# Shaping a nanobody against a Burkholderia membrane protein

The target is a transmembrane protein from Burkholderia; the sequence shown may be only one domain of it.

Target sequence: MADPQTVTLAVTQAAAQPVNWWVVGASSAVISALVNGGFKWWEYRATRREEQARRAEQRAPALLNAALMLEAFARQAVGYLDGCAAQISACVAEMHGDAPGELPKWTPLTFDTSIVSDWTDVPVAIVSQCRELPIALEASHGWIDQAAREWADNREAYELDGQRAILYGTIAADLARQIRADIKTDPSVLAQDCAARLLREYHDLQQRYGARPGEVELIPDLRARFERELPARRSARVRRASERG

The binder is a nanobody, a single antibody domain that reaches its target mainly through three loops, CDR1, CDR2 and CDR3.

Starting nanobody: DVQLVESGGGLVQAGGSLRVSCAASGRTLSNYATGWFRQAPGKEREFVAAIYWGGGSTYYADSVKGRFTISRDSAKNTVYLQMNSLKPEDTAVYYCAAVGYFGSGDVYDPSNYHYWGQGTQVTVSS

Predicted structure:
């Protein structure tokens, strides 16, 4: 930041020749206007930054609670995914005539919003996504339940249910990460490990779908998401397969 | 292609005990949720008890807590409902139900169960 005394000194040195007071007056007025305008602009920006920092500080506790809620759901989703894997293993054991091991206590995959008691300071975009999660969980469960009645065996149904945990757990973990970045706090090691696990499962599933799309059945929301994320493959190879059929 | 067959119903005096059984065939119930529902004449089917086979968690309607016990025998692929201290209002047709995919968690809602038995009559005389 320029020191006003430094600017004043520079103006004084510029006047070493016989002084034309009209030129000195005009040059001084221009320099003074630039210094004054720059100082007022910096003061305006400093005041705006202070107000923004105060508003961000007021919102931070509500945003932290929302991040903790989403991270708790991501942990639940990892546990639920492990439960689905155990159910799938039990189905495979039954198909081979083997006795399945004891299964863990059943716990439904639910999004508990009670952790956040006041949504007033939470941005609308975050509120919207948090309110859509339980709706999407219910809808995808209903779709899998219908599939289980109509065409999916138990193993297939739990595979689809694992996708539900992967998709919505990943969505929750990503939203929590965005909130953490906004409020400049780090998640716990456990929260980071759960997010990393869900992301690996997501990408592994995406890779399997991309390689063999006719062999991987997906819940509708995940299929729609993968189709958007893999556009080049969707347009070219689907046309070629259709034209040869 | 799970078939459920209830047995053990009958006539019993108030204060007595009765055990109904639900034998499954076609598939092992090792990872199923299994429930008992009952329907009295002119009434809707109501939840009685359920067991999540894998973890052994049990659930009871308030009207039967402390009197009824649900259990399983994995070797016989059978679920039991032990009914003690029976009352005339327990008179109903008792239905066994099962579901292999149990993602909703609402054991109380009969619409979540995919397989149903034909029912066994339990009559409690006063």

Both chains are numbered sequentially. The structures and binding effects here are computed, not measured: each verdict rests on how a structure prediction model rates the interface, and whether any of these nanobodies really binds is unknown.

The site combines target helices with a loop running from about Pro100 to Leu109. In the starting model, CDR1 lies near Gln87, Glu94 and Pro100, CDR2 faces Leu103 and Trp106, and CDR3 reaches helical residues including His141, Asp145, Tyr158 and Asp161. Each mutant below is compared with the parent, the best design so far.

## Where CDR2 and CDR3 meet the target

The first mutant is Tyr52Trp + Ser104Leu. In the parent, Tyr52 in CDR2 hydrogen-bonds to target Gln87 and stacks against Trp106, while Ser104 in CDR3 sits against His141. Predicted binding is strongly reduced, so the parent stays. The model gives no reliable placement for either new side chain. Leu104 brings only an oily group to a spot beside polar His141, which may be part of the problem.

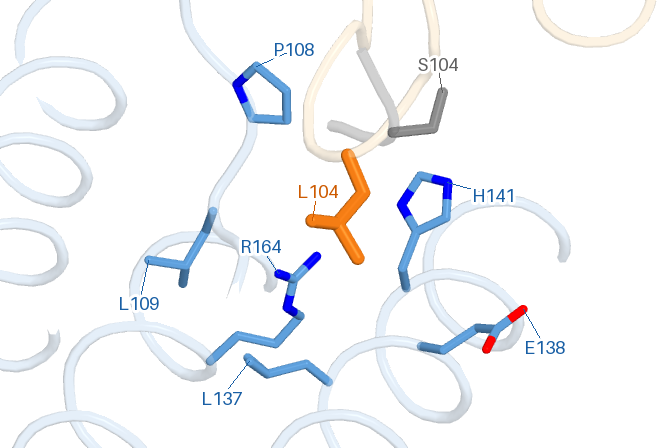
Ser104Leu, with the old side chain in gray, the new one in orange and target residues, including His141 and Arg164, in blue. The close-ups each come from a single predicted structure, whose polar contacts are dashed; the discussion ignores those that don't recur across predictions.

Next comes Ser57Tyr + Tyr101Met. Ser57 in CDR2 only grazes target Lys105. Tyr101 in CDR3 is far busier: it hydrogen-bonds to His141 and Asp161 and nestles among Ile144, Asp145, Ala148, Ala157 and Tyr158. This mutant also has strongly reduced predicted binding, and the parent is kept. Neither replacement settles into a dependable position. Met has neither the aromatic ring nor the hydroxyl of Tyr, a likely handicap in this pocket.

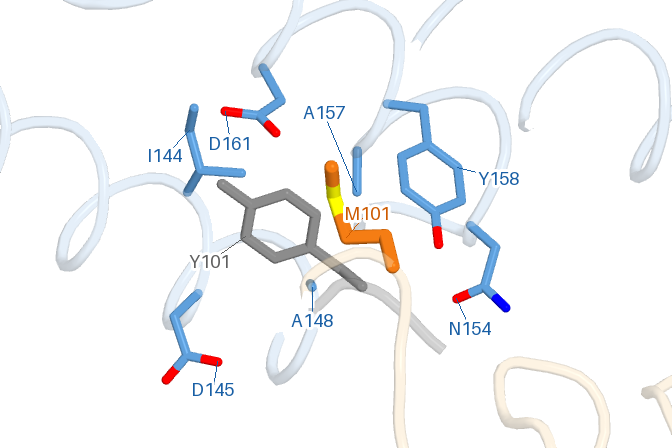
Tyr101Met beside target residues Ile144, Asp145, Ala148, Tyr158 and Asp161.

## The CDR1 edge and the CDR3 tip

Thr28Phe + Ser111Gly changes two residues whose backbones do the work. Thr28 in CDR1 makes a backbone hydrogen bond to target Glu94, and Ser111 in CDR3 makes one to Arg149. Predicted binding is essentially unchanged, and the mutations are not carried forward. Phe28 now just brushes Glu94, while Gly111 keeps its bond to Arg149. That bond plausibly survives because it never depended on the serine side chain.

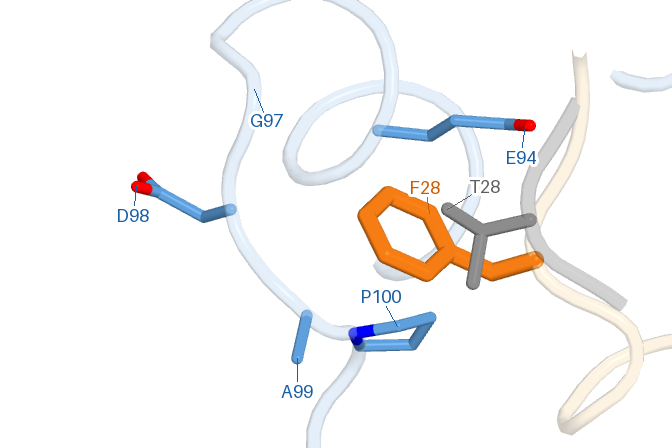
Thr28Phe beside target residues Glu94, Asp98 and Pro100.

The following mutant is Phe102Gln + Ser104Asp, both in CDR3. Phe102 lies against target Trp106 and makes a backbone hydrogen bond to Tyr158; Ser104 touches His141. Here predicted binding is improved, and both mutations enter the parent. Gln102 keeps both of its predecessor's contacts. Asp104 forms a salt bridge with Arg164, its side chain hydrogen-bonds to the backbone of Leu109, its own backbone bonds to His141, and it also contacts Pro108, Leu109 and His141. Asn31 loses its packing on Ala90. The negative charge meeting Arg164 is a likely contributor, though the pair was not separated.

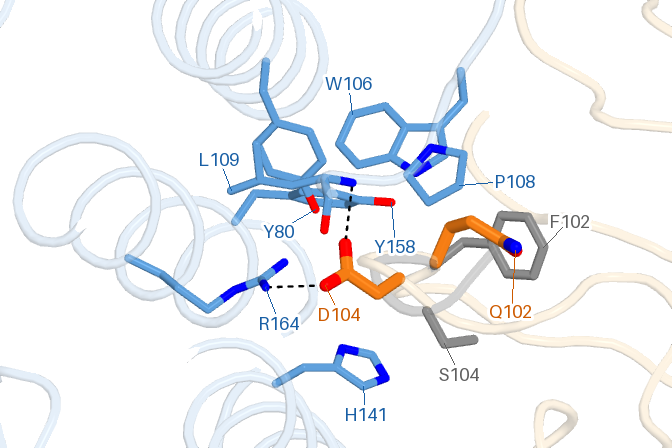
Phe102Gln and Ser104Asp beside target residues Trp106, Leu109, His141, Tyr158 and Arg164.

Gly100Ser + Tyr101Thr returns to the deep part of CDR3. Gly100 offers a backbone hydrogen bond to target Tyr158, and Tyr101 still bonds to His141 and Asp161 within its helical pocket. The mutant's predicted binding drops sharply; the parent remains. No trustworthy contacts can be read for Ser100 or Thr101. Thr retains a hydroxyl but is much smaller and lacks the ring, so it probably cannot fill the space Tyr101 occupies.

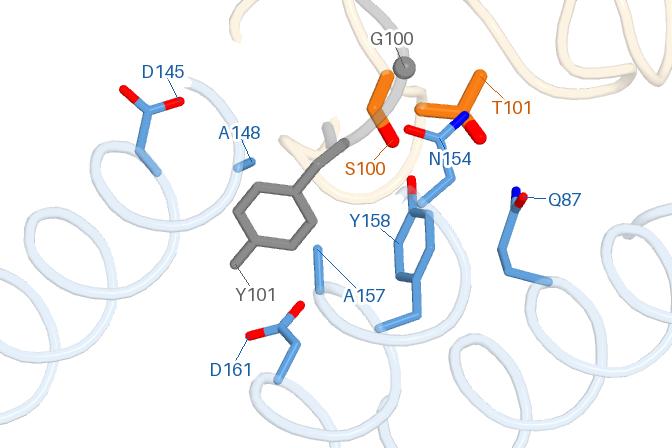
Gly100Ser and Tyr101Thr laid onto the parent's pose, near target residues Ala148, Tyr158 and Asp161.

Asn31Leu + Asp104His pairs a CDR1 mutation with one in CDR3. Asn31 makes only light contact with target residues around Ala90 and Glu94, whereas Asp104 holds the Arg164 salt bridge and the bonds to Leu109 and His141. Predicted binding is greatly reduced, leaving the parent in place. Yet the new model is not short of contacts: Leu31 packs against Ala90, Cys91, Glu94 and Pro100, His104 bonds to Glu138 and touches His141, and Trp53 gains packing on Gln87 and Trp106. The backbone bond of Gly103 moves from Trp106 to Tyr80. What disappears is the salt bridge, and losing that charge pairing may outweigh the gains.

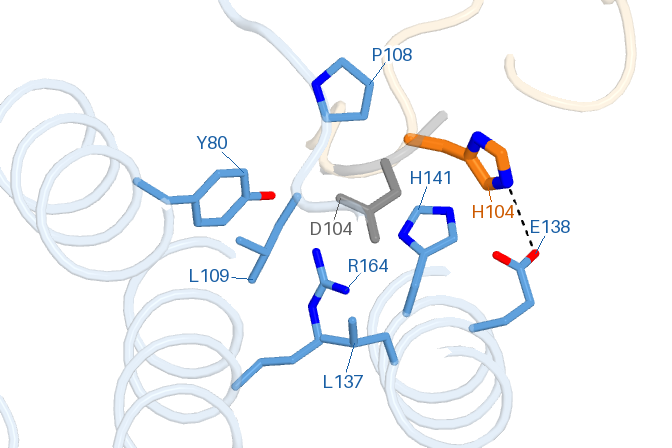
Asp104His beside target residues Leu109, Glu138, His141 and Arg164.

## The glycines of CDR3 and their neighbors

Gly103Gln + Gly105Ala adds side chains to two glycines flanking Asp104. Gly103 makes a backbone hydrogen bond to target Trp106; Gly105 only skims His141. The result is a large predicted loss of binding, and the parent is retained. Neither new residue has a firm modelled position. Glycine is unusually small and flexible, so any side chain here may disturb the loop.

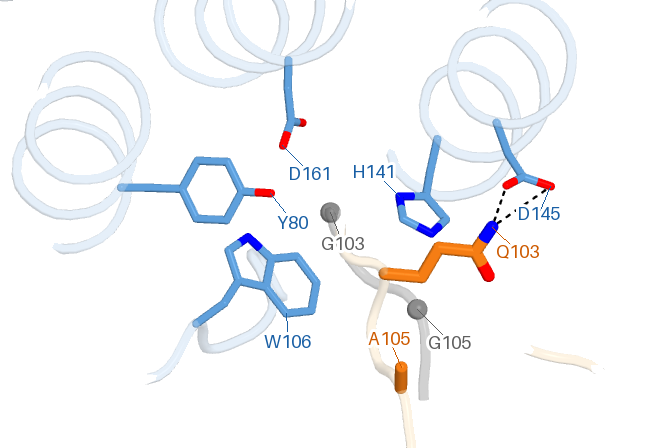
Gly103Gln and Gly105Ala beside target residues Tyr80, Trp106 and His141.

In Tyr52Lys + Gly100Phe, Tyr52 now has only slight contact with target Trp106, while Gly100 keeps its backbone bond to Tyr158. Once more, predicted binding falls a long way and the parent stands. The model is unsure where both replacements go. Lys52 gives up an aromatic ring beside Trp106, and Phe100 puts bulk where there was none; either could contribute.

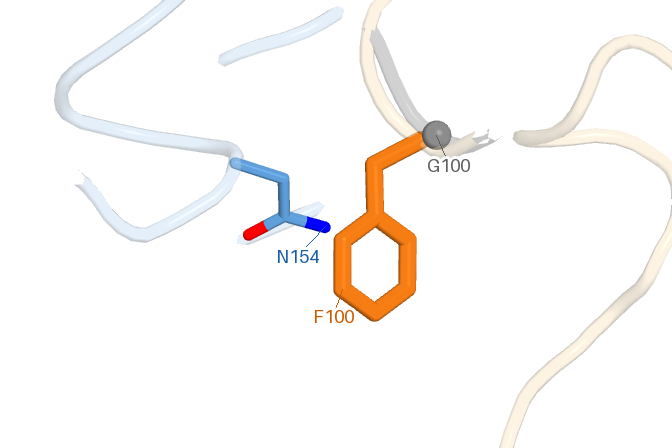
Gly100Phe beside target residue Asn154.

Tyr32His + Gly105Gln touches two light contacts: Tyr32 in CDR1 grazes target Asn154, and Gly105 grazes His141. Even so, predicted binding is strongly reduced, and the parent is unchanged. Neither His32 nor Gln105 gets a clear placement. The parent's faint contacts do not account for so large a drop, although added bulk at Gly105 is a possible factor.

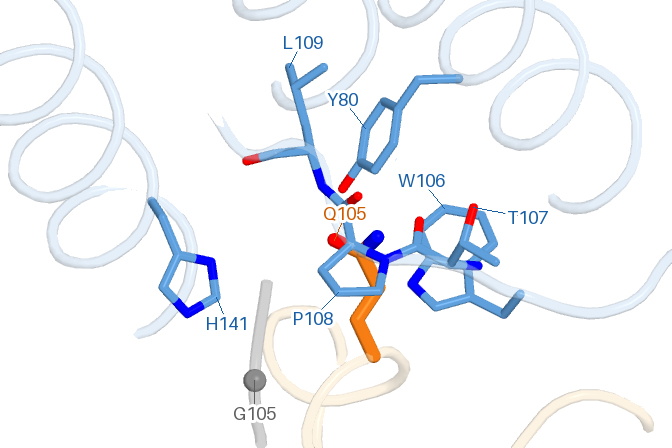
Gly105Gln laid onto the parent's pose, near target residues Trp106, Leu109 and His141.

## The CDR2 flank and the end of CDR3

Tyr59Phe + Tyr113Val alters a CDR2 residue with no steady target contact and a CDR3 residue that barely reaches Arg149. Predicted binding is much reduced, so neither mutation is kept. The new side chains cannot be placed with confidence, and the contacts do not explain the loss.

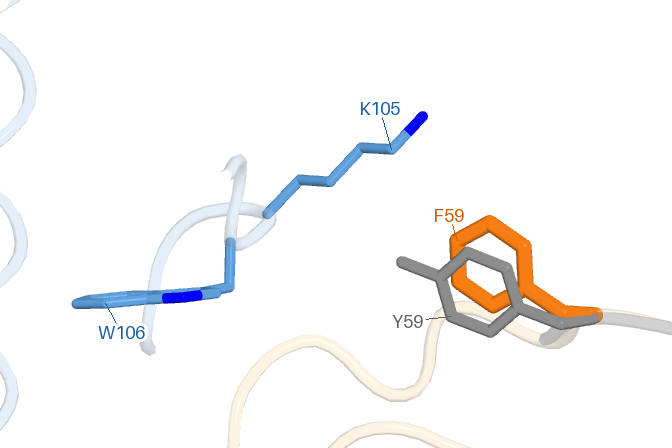
Tyr59Phe laid onto the parent's pose, near target residues Lys105 and Trp106.

Ser57Tyr + His114Tyr brings Tyr57 back with a different partner. Ser57 scarcely meets target Lys105, while His114, late in CDR3, hydrogen-bonds to Asp145 and rests on Arg149. Predicted binding is improved, and both mutations join the parent. Tyr57 contacts Pro104 and Lys105, and its side chain bonds to the backbone of Lys105. Tyr114 keeps the Asp145 bond and spreads over Asp145, Ala148 and Arg149. Ser30 regains packing on Pro100, while Tyr101 loses its His141 bond and its packing on Asp145, and Asp104 no longer packs on Leu109. The larger aromatic surfaces probably help, but the two mutations cannot be ranked.

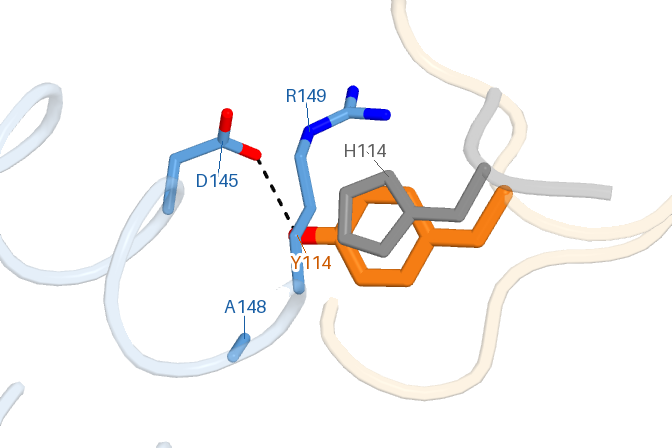
His114Tyr beside target residues Asp145, Ala148 and Arg149.

Tyr101His + Gly103Asn revisits the center of CDR3. Tyr101 bonds to target Asp161 and packs among His141, Ile144, Ala148, Ala157 and Tyr158; Gly103 holds its backbone bond to Trp106. Predicted binding is severely reduced, and the parent persists. The model commits to no position for His101 or Asn103. His is aromatic but smaller than Tyr and lacks its hydroxyl, so it may fill the pocket poorly.

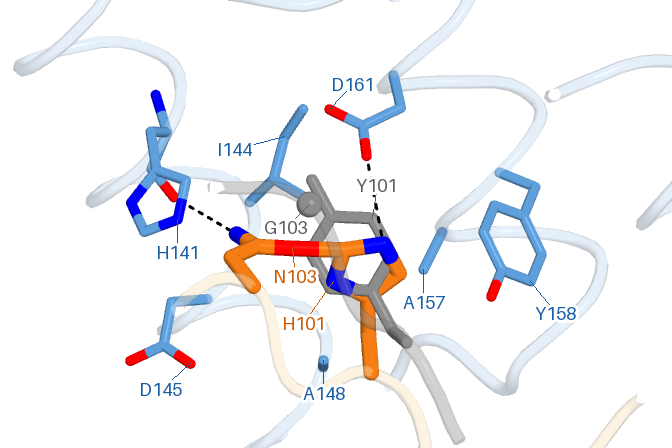
Tyr101His and Gly103Asn beside target residues His141, Ile144, Tyr158 and Asp161.

Tyr57Val + Asp104Trp replaces two residues with well-defined roles: Tyr57 on target Pro104 and Lys105, and Asp104 with its Arg164 salt bridge and bonds to Leu109 and His141. The outcome is a steep predicted loss, and the parent holds. Both new side chains lack a dependable pose. Trp104 cannot supply the negative charge, and Val57 has no hydroxyl or ring, so both changes plausibly hurt.

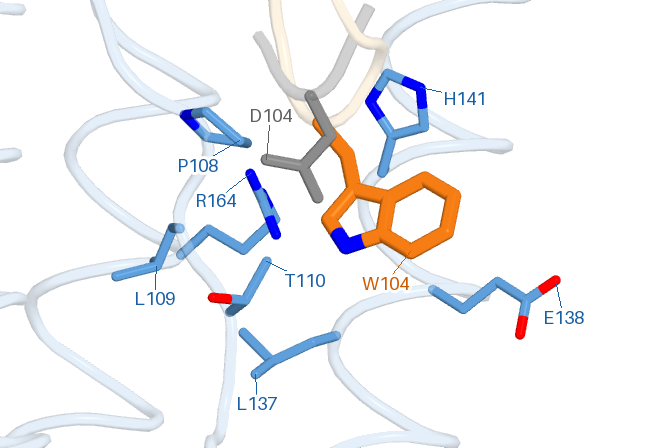
Asp104Trp beside target residues Pro108, Leu109, His141 and Arg164.

Gly55Lys + Tyr59Trp changes two CDR2 residues at the margin: Gly55 brushes target Leu103, and Tyr59 brushes Lys105. Predicted binding is far weaker, and the parent is kept. Lys55 only skims Glu102 and Leu103, and Trp59 has no lasting target contact. These small differences do not explain the size of the loss.

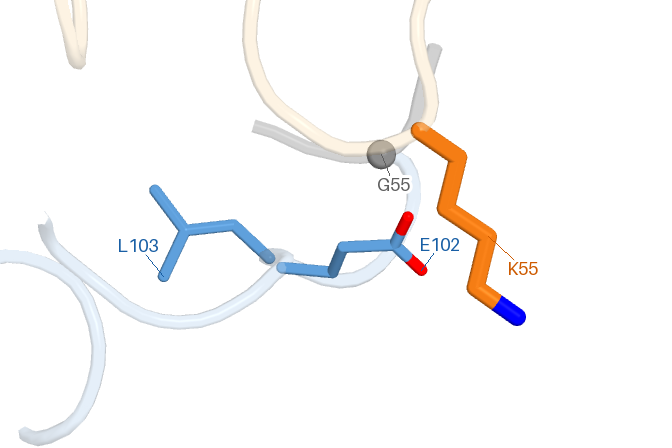
Gly55Lys beside target residues Glu102 and Leu103.

## What this target wants from a binder

The best design carries Ser57Tyr + Phe102Gln + Ser104Asp + His114Tyr, and its predicted binding is much improved over the starting nanobody.

Final nanobody: DVQLVESGGGLVQAGGSLRVSCAASGRTLSNYATGWFRQAPGKEREFVAAIYWGGGYTYYADSVKGRFTISRDSAKNTVYLQMNSLKPEDTAVYYCAAVGYQGDGDVYDPSNYYYWGQGTQVTVSS

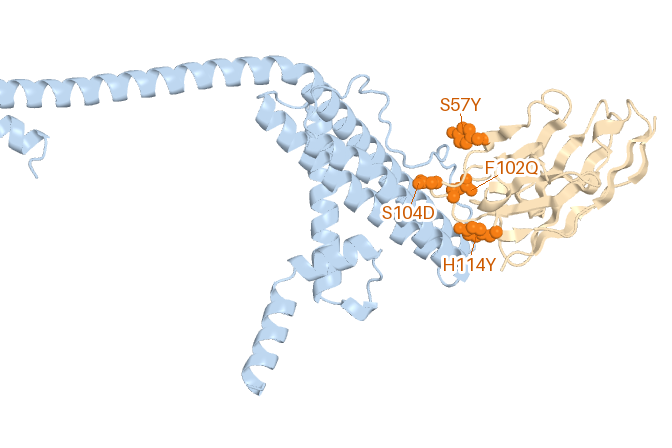
The whole final complex, with the target in pale blue, the nanobody in pale orange and the side chains that differ from the start as orange spheres.

The predictions favor a CDR3 centered on Tyr101, whose ring and hydroxyl suit the helical pocket around His141, Tyr158 and Asp161; mutants with Met, Thr or His there all fare much worse, though always alongside a second mutation. Position 104 favors a negative charge facing Arg164: Asp appears in an improved pair, while Leu, His and Trp appear in poor ones. Gln102 is compatible with contact to Trp106, but its own share of the gain is unknown.

Around the edges, Tyr57 suits Pro104 and Lys105, and Tyr114 suits Asp145, Ala148 and Arg149. Since Tyr57 also appears in a poor mutant with Met101, it does not guarantee a gain. Tyr52 is best left alone on present evidence, as both Trp and Lys come with large predicted losses.

The predictions also advise against side chains at Gly100, Gly103 and Gly105, and caution against changing Tyr59, even though its contacts reveal little. Because every mutant combines two mutations, these are preferences, not proofs. A further lesson comes from Asn31Leu + Asp104His: new contacts alone do not ensure better predicted binding.